The target is a PilZ domain-containing protein from Sphingomonadaceae.

Target sequence: MASRWRRRRVCELRAEGMAQMVALRDISGSGARLDTRHPPALGAQVELRHPHAGSIIARVSEIGEGEIRISFDRQEGSVAFALGAIAADMTRD

Starting antibody Fv, with heavy (HC) and light (LC) chains each numbered sequentially: VH: QVQLQQSGAELARPGASVKLSCKASGYTSKFYFVSWVKQRTGQGLEWIGENLPEIDLIYHNEKFRGKATLTADKSSSTAYVQLSSLTSEDSAVYFCARSYQDTDSVYWGQGTLVTVSA VL: DVLMTQTPLSLPVSLGDQASISCRSSQSLLDGDGDNLLEWYLQKPGQSPKLLIYKVSNRASGVPDRFSGSGSGTDFTLKISRVEAEDLGVYYCFQDARDPDTFGGGTKLEIK

Structure prediction before any mutation:
Amino acid sequence: MASRWRRRRVCELRAEGMAQMVALRDISGSGARLDTRHPPALGAQVELRHPHAGSIIARVSEIGEGEIRISFDRQEGSVAFALGAIAADMTRD
Amino acid sequence: QVQLQQSGAELARPGASVKLSCKASGYTSKFYFVSWVKQRTGQGLEWIGENLPEIDLIYHNEKFRGKATLTADKSSSTAYVQLSSLTSEDSAVYFCARSYQDTDSVYWGQGTLVTVSA
Amino acid sequence: DVLMTQTPLSLPVSLGDQASISCRSSQSLLDGDGDNLLEWYLQKPGQSPKLLIYKVSNRASGVPDRFSGSGSGTDFTLKISRVEAEDLGVYYCFQDARDPDTFGGGTKLEIK
Repeated sequence: MASRWRRRRVCELRAEGMAQMVALRDISGSGARLDTRHPPALGAQVELRHPHAGSIIARVSEIGEGEIRISFDRQEGSVAFALGAIAADMTRD
Repeated sequence: QVQLQQSGAELARPGASVKLSCKASGYTSKFYFVSWVKQRTGQGLEWIGENLPEIDLIYHNEKFRGKATLTADKSSSTAYVQLSSLTSEDSAVYFCARSYQDTDSVYWGQGTLVTVSA
Repeated sequence: DVLMTQTPLSLPVSLGDQASISCRSSQSLLDGDGDNLLEWYLQKPGQSPKLLIYKVSNRASGVPDRFSGSGSGTDFTLKISRVEAEDLGVYYCFQDARDPDTFGGGTKLEIK
């Protein structure tokens, strides 16, 4: 219960001029899993905005029931973004 | 401080439904989880599920899918669990708990006793 | 589902004793970030549960430093260095690393 926000941090996901709030389930240097009721299209370019780690461009790589995966590709800074998000979500303050 | 007030005890017949409430007061943010926990008399704790009302996401324990329906009213800061098709196995104390995105604290309601008897 | 097995089921102590409670999970509680998502709760008679420890070893606000947690992966321990009367009740371990969230069966800390 206390650790919930580390698994499901609320982030903003932008696609094609529309924005939604999503729950970040996990993140790595290569991509992220997000919970949403309104998945963008497979292959869509999206921007994931983390409340404390900034933002990153990605593509929807998989759509499941209530969940999507996004890929950061080999873009510069993807590891730094992921480490920043992990660190921010791990802090007590 | 955040305080959670749960609705009063319920006495119900088998086959009926009841809807339990959990209202928060005090300083709150809009990004919070509400968890529901069941405890039968003299027994352990069991996680029913949780919701994240701001973005209308619900996470279920499959054991309680169809038994427990989680909802929320954001404007009143109130969460609900509806228990359907009641049996004696549903007799328990039901707790709500909140966790917030900006704290490491977990706030608990006082629990609601549900008694199902013929 | 992740099975959380606590031992012992009952732990009789004298006031001032050290107490040790074990929790074993059927799957690793390690998340993708390298943290173990294991919590400890105390439920005193007639009360709601209260968070004692989160992420294995972090004490919740207001929890005395005589409470400490340790462990990793699947094996976790809660220790109380000097038991006081206010520590009596049922202790539960809890995981939210895997869906669904699960509690251990509880350990009752009671006076001999």

All structures and binding effects described here are computed, and none has been measured.

The modeled complex suggests that the first mutant, combining HC L57I, HC D104E and LC D31T, binds more tightly than the starting design. In CDR-H2, the isoleucine keeps the leucine's contact with target R37 and trades D35 for T36. The longer glutamate in CDR-H3 brushes target A2, S3 and W5, while the threonine in CDR-L1 gives up a faint contact with target R6. Nearby, HC F31 and L52 leave target W5 for M21 and V10, respectively. No single change can be credited, and all three are carried into the running best.

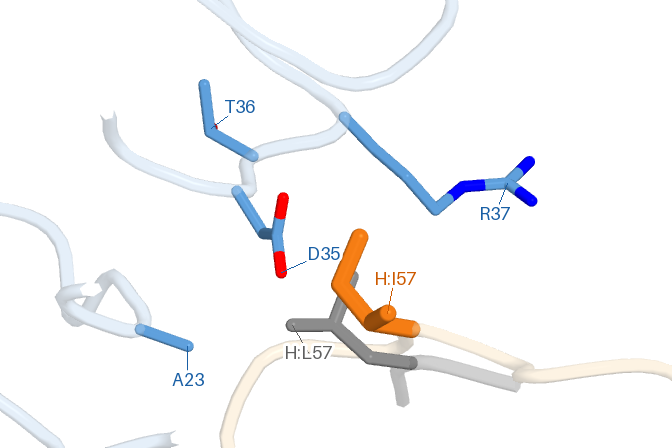
HC L57I beside target D35, T36 and R37, with the old side chain gray, the new one orange and target residues blue. These views use one predicted model apiece and draw its polar contacts as dashes; the text follows the consensus of the predictions, so the two can differ.

Reverting with HC E104D has essentially no predicted effect. The shorter acid leaves the fringe of target A2, S3 and W5 and lies against D93. The glutamate's contacts are faint, which may explain why shortening it costs so little. The running best keeps E104.

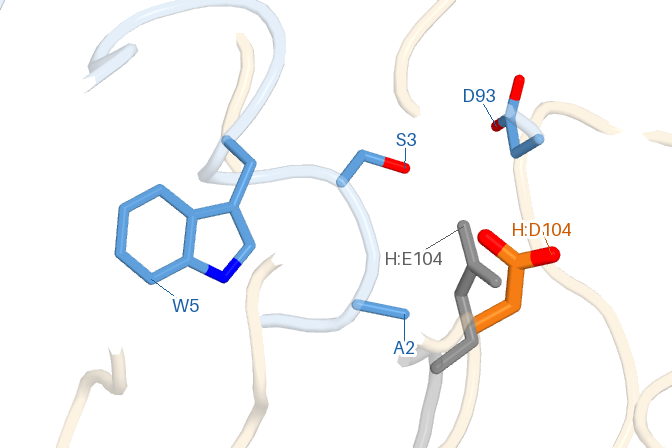
HC E104D with target A2, S3, W5 and D93.

The mutant carrying HC F33Y, Y100D and Q101F is predicted to bind less tightly than the running best. Before the changes, HC F33 rests against target R4, W5 and R8, HC Y100 grazes W5, and HC Q101 lies along W5, R9 and V10, with its backbone hydrogen-bonded to W5. The mutant cannot be placed reliably, so its contacts are unknown and the loss cannot be assigned to one change.

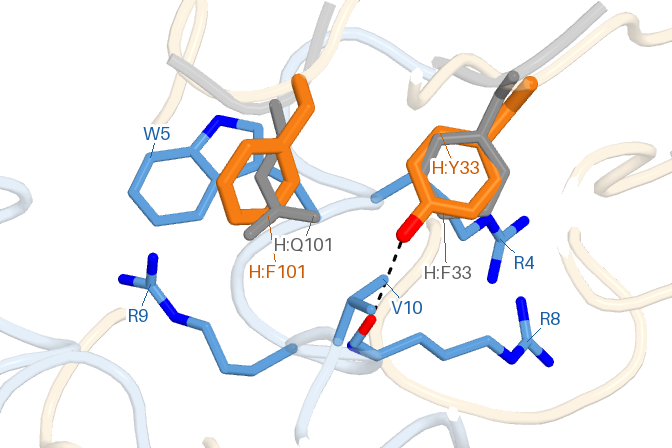
HC Q101F and F33Y with target R4, W5, R8, R9 and V10.

HC Q101L with LC L37D gives a large loss in predicted affinity, and the binding geometry is again uncertain. Leucine removes the polar amide that lies beside target W5, R9 and V10. Aspartate in CDR-L1 replaces a nonpolar contact with target R7, and although a charge might seem to suit arginine, the long arginine stem also benefits from hydrophobic cover. Either change could be responsible.

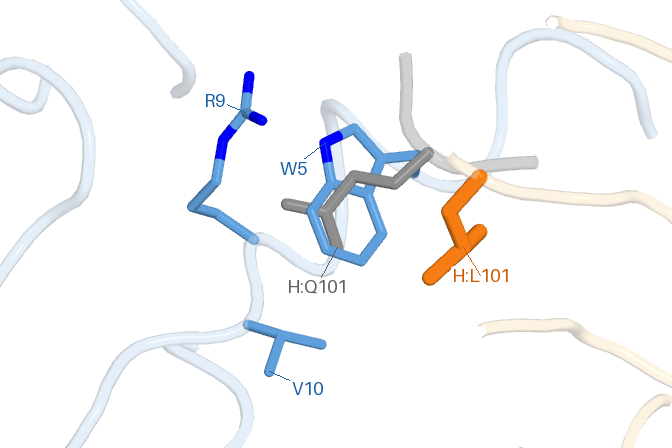
HC Q101L with target W5, R9 and V10.

Modeling suggests that HC Q101F, HC E104D and LC D96I together loosen binding greatly. In the running best, LC D96 in CDR-L3 hydrogen-bonds to the backbone of target M1 and, through its own backbone, to R7. An isoleucine side chain cannot supply the bond to M1. Since HC E104D is neutral alone, suspicion falls on the other two changes, although no dependable complex emerges to confirm it.

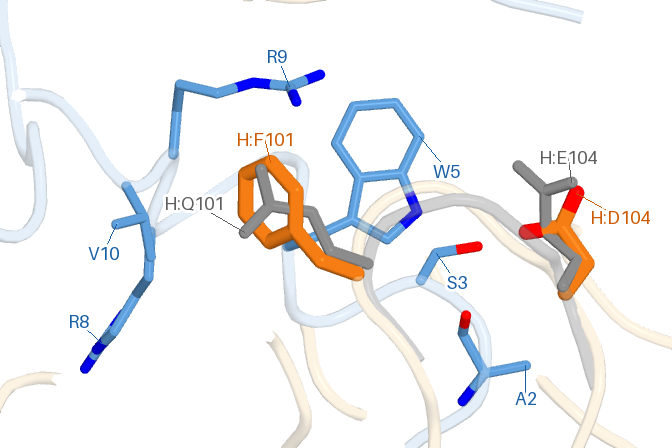
HC Q101F and E104D, laid onto the earlier design's pose, with target A2, S3, W5, R9 and V10.

HC I55W is predicted to be strongly unfavorable. The isoleucine in CDR-H2 sits against the target strand formed by M21, V22 and A23, whereas the tryptophan mutant finds no convincing position on the target. This patch probably suits a compact aliphatic group and lacks room for an indole ring.

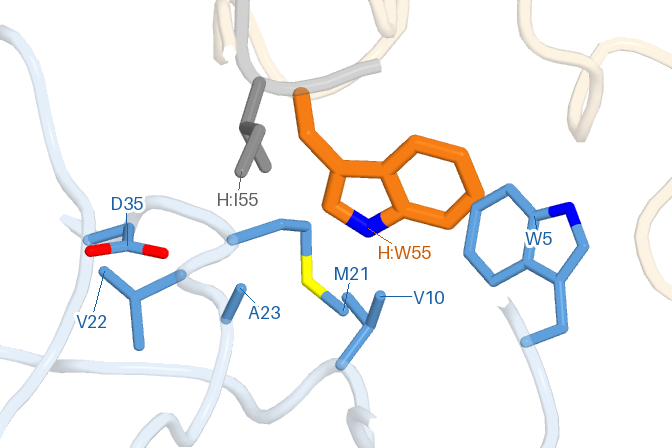
HC I55W with target V10, M21, V22, A23 and D35.

A mutant with HC Y59N, HC Q101L and LC D96E is expected to bind far less tightly than the running best. HC Y59 in CDR-H2 both contacts and hydrogen-bonds to target R8 and D35, a reach that asparagine lacks. Glutamate preserves the charge of LC D96 but could overshoot the backbone of target M1, and HC 101 again loses its amide. With the complex unresolved, these explanations remain tentative.

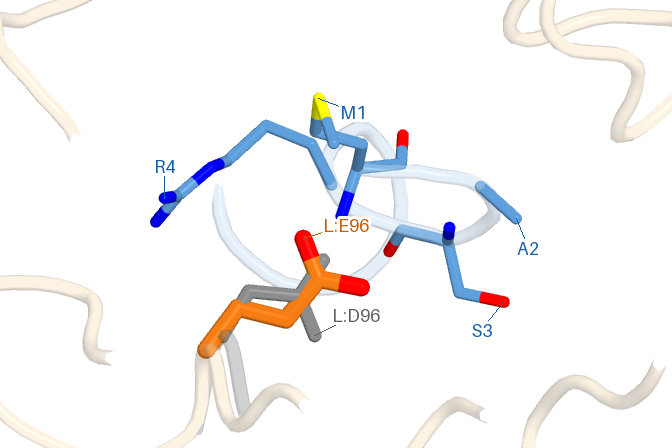
LC D96E, laid onto the earlier design's pose, with target M1, A2, S3 and R4.

HC Q101F, now made on its own, lowers predicted affinity and leaves the placement of the antibody in doubt. This change is therefore sufficient to do harm. Every mutant with phenylalanine or leucine here fares poorly, which suggests that the site beside target W5, R9 and V10 prefers a slender, polar side chain despite its partly hydrophobic lining.

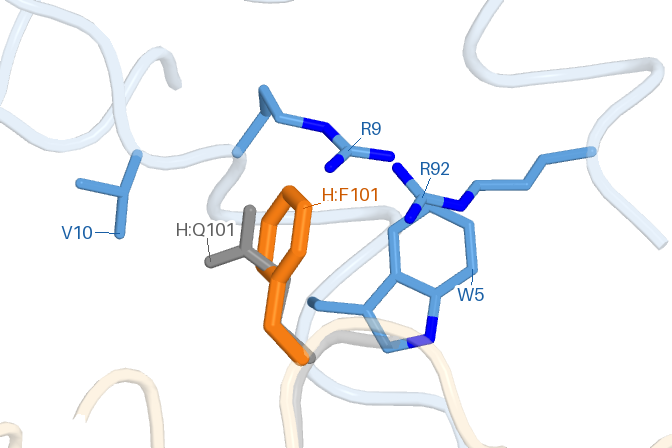
HC Q101F, laid onto the earlier design's pose, with target W5, R9, V10 and R92.

The model indicates that HC E104D with HC V106T leaves binding about the same. The aspartate now forms a salt bridge with target R6, but threonine, more polar than the valine it replaces in CDR-H3, only skims target M1 and A2. LC E39 also loses its hold on M1. Gain and loss may offset each other, and neither change is kept.

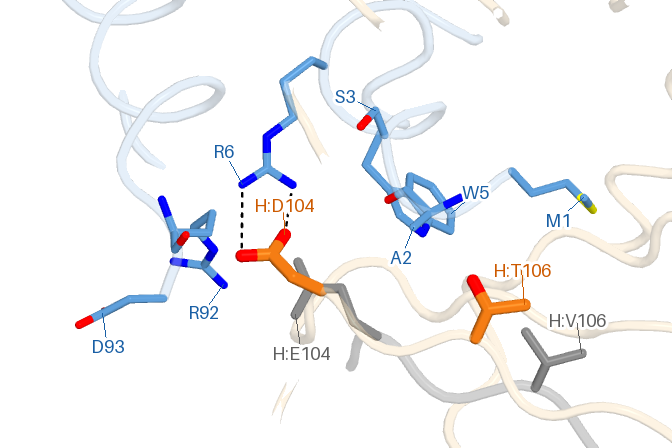
HC E104D and V106T with target M1, A2, S3, W5 and R6.

LC D33N is strongly favorable in the prediction. This CDR-L1 residue gives up a salt bridge with target R6 while staying against M90. Elsewhere, LC K55 settles against target R6, the HC T103 backbone hydrogen-bonds to W5, and HC I55 reaches D35, although LC E39 releases M1. The contacts do not fully explain so large a gain. One possibility is that a neutral amide is more comfortable than a carboxylate near target M90 and the acidic D89. This mutant becomes the running best.

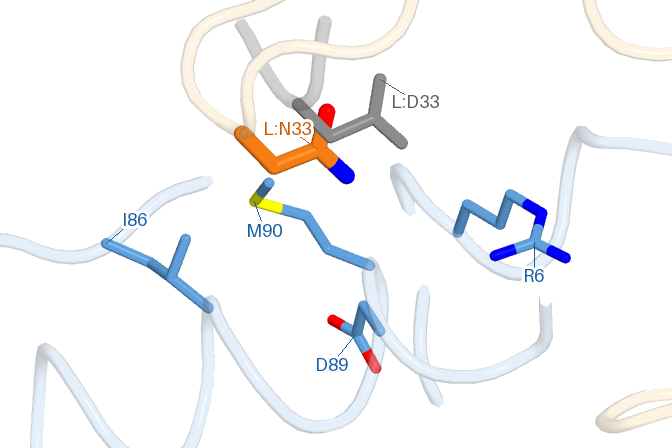
LC D33N with target R6, I86, D89 and M90.

Taken alone on this new background, HC E104D is predicted to bind about as tightly as the running best. The glutamate by now forms a salt bridge with target R6, and aspartate does the same, while HC Y59 adds a contact with target R4. Either acid appears able to meet the flexible arginine, and E104 stays.

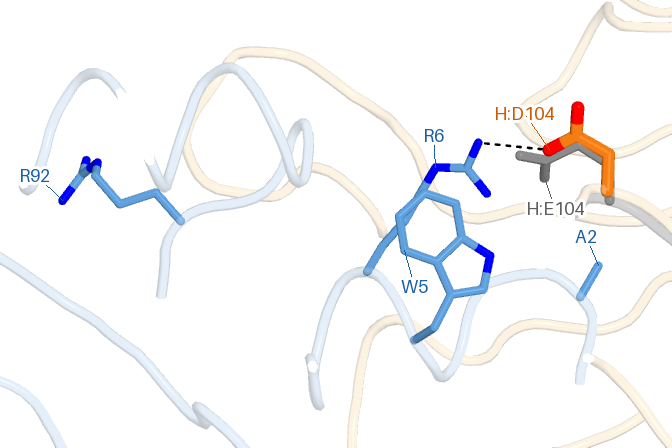
HC E104D with target A2, W5, R6 and R92.

Combining HC F33L, LC F94N and LC D101N brings a loss in computed affinity. The leucine in CDR-H1 still touches target R4, W5 and R8. In CDR-L3, however, N94 exchanges aromatic packing against target M1 for a hydrogen bond to its backbone, and N101 forfeits the salt bridge with target R4. HC S99 also loses its bond to M1. Poorer anchoring of the target's N-terminus plausibly outweighs new contacts, such as a salt bridge from HC E50 to target R8.

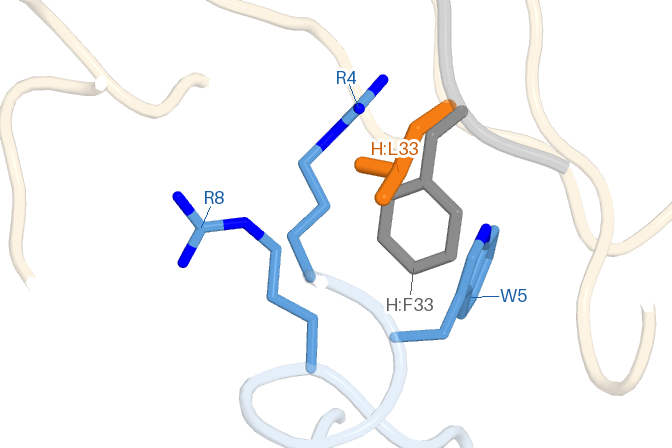
HC F33L with target R4, W5 and R8.

The modeled complex suggests that HC F33Y with HC V106I tightens binding. Tyrosine preserves the ring's contacts with target R4, W5 and R8 and adds a hydrogen bond to the R8 backbone. Isoleucine keeps the contacts with target M1 and A2 while offering more nonpolar surface. Framework HC W47 now meets M1 and LC E39 bonds to target S3, though LC D96 loses a bond to the R4 backbone. Both changes enter the running best, with their separate shares unknown. The earlier loss involving F33Y probably reflects its partners, which include Q101F.

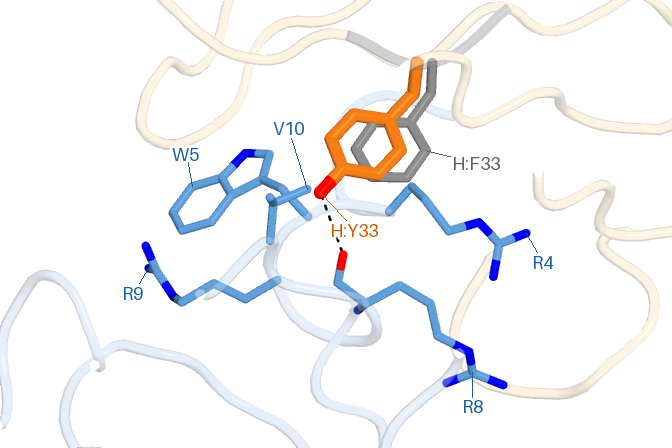
HC F33Y with target R4, W5, R8, R9 and V10.

HC S35R, LC N33H and LC D101F together are strongly unfavorable in the model. The small serine in CDR-H1 touches target M1, but arginine keeps no stable contact. Phenylalanine abolishes the salt bridge with target R4, and histidine, like the asparagine before it, only grazes target I86 and M90. The antibody shifts on the target, and HC Y33 loses R4, W5 and its bond to the R8 backbone. Crowding around M1 and the missing acid are both plausible causes.

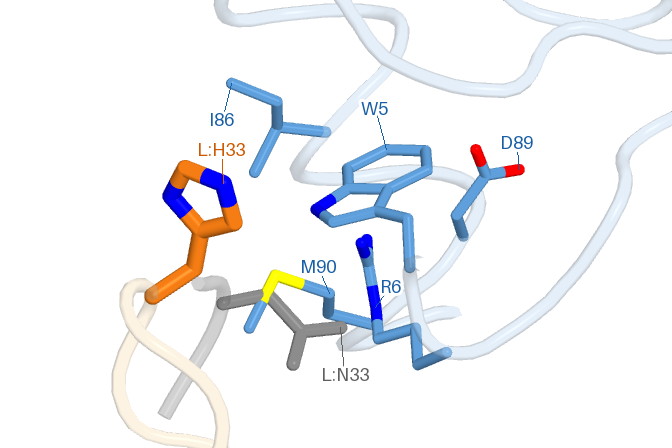
LC N33H with target W5, R6, I86, D89 and M90.

Taken alone, the HC Y100P mutant is predicted to bind less tightly than the running best. Both residues make only glancing contact with target W5, so the effect seems indirect. Proline restricts the backbone and may reshape CDR-H3, consistent with neighboring HC S99 losing its hydrogen bond to the backbone of target M1. A backbone bond from HC D56 to target R37 also disappears.

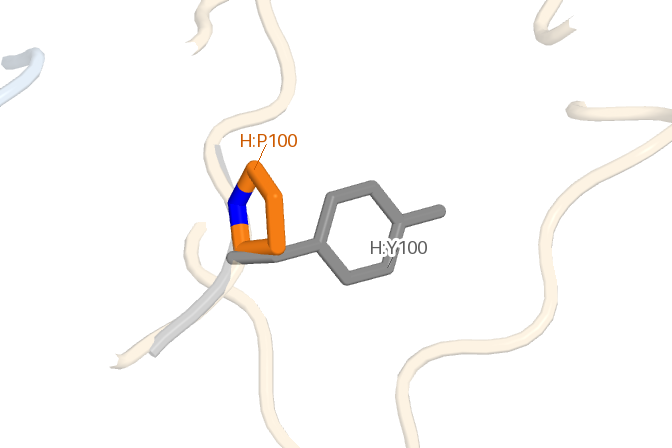
HC Y100P, with no target residue close enough to be drawn.

The LC D35G, K55R and F94Y mutant shows no appreciable change in predicted affinity. Glycine in CDR-L1 swaps a marginal contact with target D89 for one with M90. Arginine in CDR-L2 gains a salt bridge with target D93 but, like lysine, sits close to the positive R6. Tyrosine retains the packing against target M1 and adds a bond to its backbone. Losses elsewhere, including the HC Y59 contact with target R4, may cancel these gains, and the running best stands.

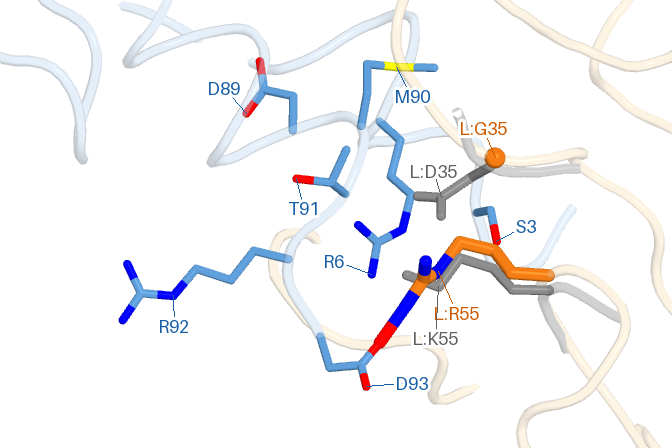
LC K55R and D35G with target R6, D89, M90 and D93.

Modeling suggests that HC Y59Q, HC E104R and LC G32Y loosen binding greatly, with no trustworthy arrangement of the complex. Glutamine removes a ring that rests against target R4 and R8 and whose hydroxyl bonds to D35. Arginine puts a positive charge where HC E104 pairs with target R6, inviting repulsion. LC G32 has no steady contact, though tyrosine could disturb its loop. The individual effects cannot be separated.

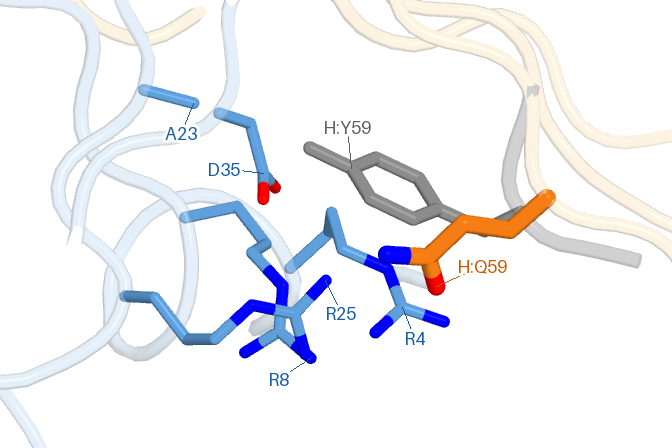
HC Y59Q, laid onto the earlier design's pose, with target R4, R8, R25 and D35.

The best design overall carries HC F33Y, L57I, D104E and V106I with LC D31T and D33N. It has a confidently modeled interface and is predicted to bind far more tightly than the starting design.

Final sequence: VH: QVQLQQSGAELARPGASVKLSCKASGYTSKFYYVSWVKQRTGQGLEWIGENLPEIDIIYHNEKFRGKATLTADKSSSTAYVQLSSLTSEDSAVYFCARSYQDTESIYWGQGTLVTVSA VL: DVLMTQTPLSLPVSLGDQASISCRSSQSLLTGNGDNLLEWYLQKPGQSPKLLIYKVSNRASGVPDRFSGSGSGTDFTLKISRVEAEDLGVYYCFQDARDPDTFGGGTKLEIK

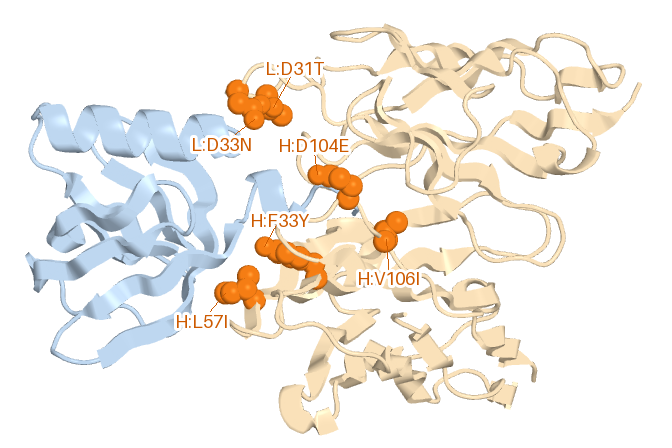
The whole final complex, with the target pale blue, the antibody pale orange and side chains that differ from the start as orange spheres.

For this target, the predictions favor a binder that encloses the N-terminal segment and complements its arginines. Target M1 sits among the nonpolar HC W47, I106 and W108 and LC Y41, F94 and F103, with a small residue at HC 35 and backbone hydrogen bonds from HC S99 and LC D96. Acids at HC 50 and LC 99 and 101 meet target R4, with LC D99 also serving R7 and R8, while HC 104 accepts either acid opposite R6. Near target M90, however, neutral asparagine is clearly preferred to aspartate at LC 33. Tyrosines at HC 33 and 59 combine packing with hydrogen bonding around target R4 and R8. Glutamine suits HC 101, where it finally bonds to the backbone of target V10, and compact isoleucine suits HC 55 against target M21 to A23.

The predictions argue most directly against tryptophan at HC 55, proline at HC 100 and phenylalanine at HC 101. Less certainly, because the changes come in combination, they disfavor leucine at HC 101, crowding target M1, replacing HC Y59 or LC D96, and removing or reversing the charges that face target R4 and R6 from LC 101 and HC 104.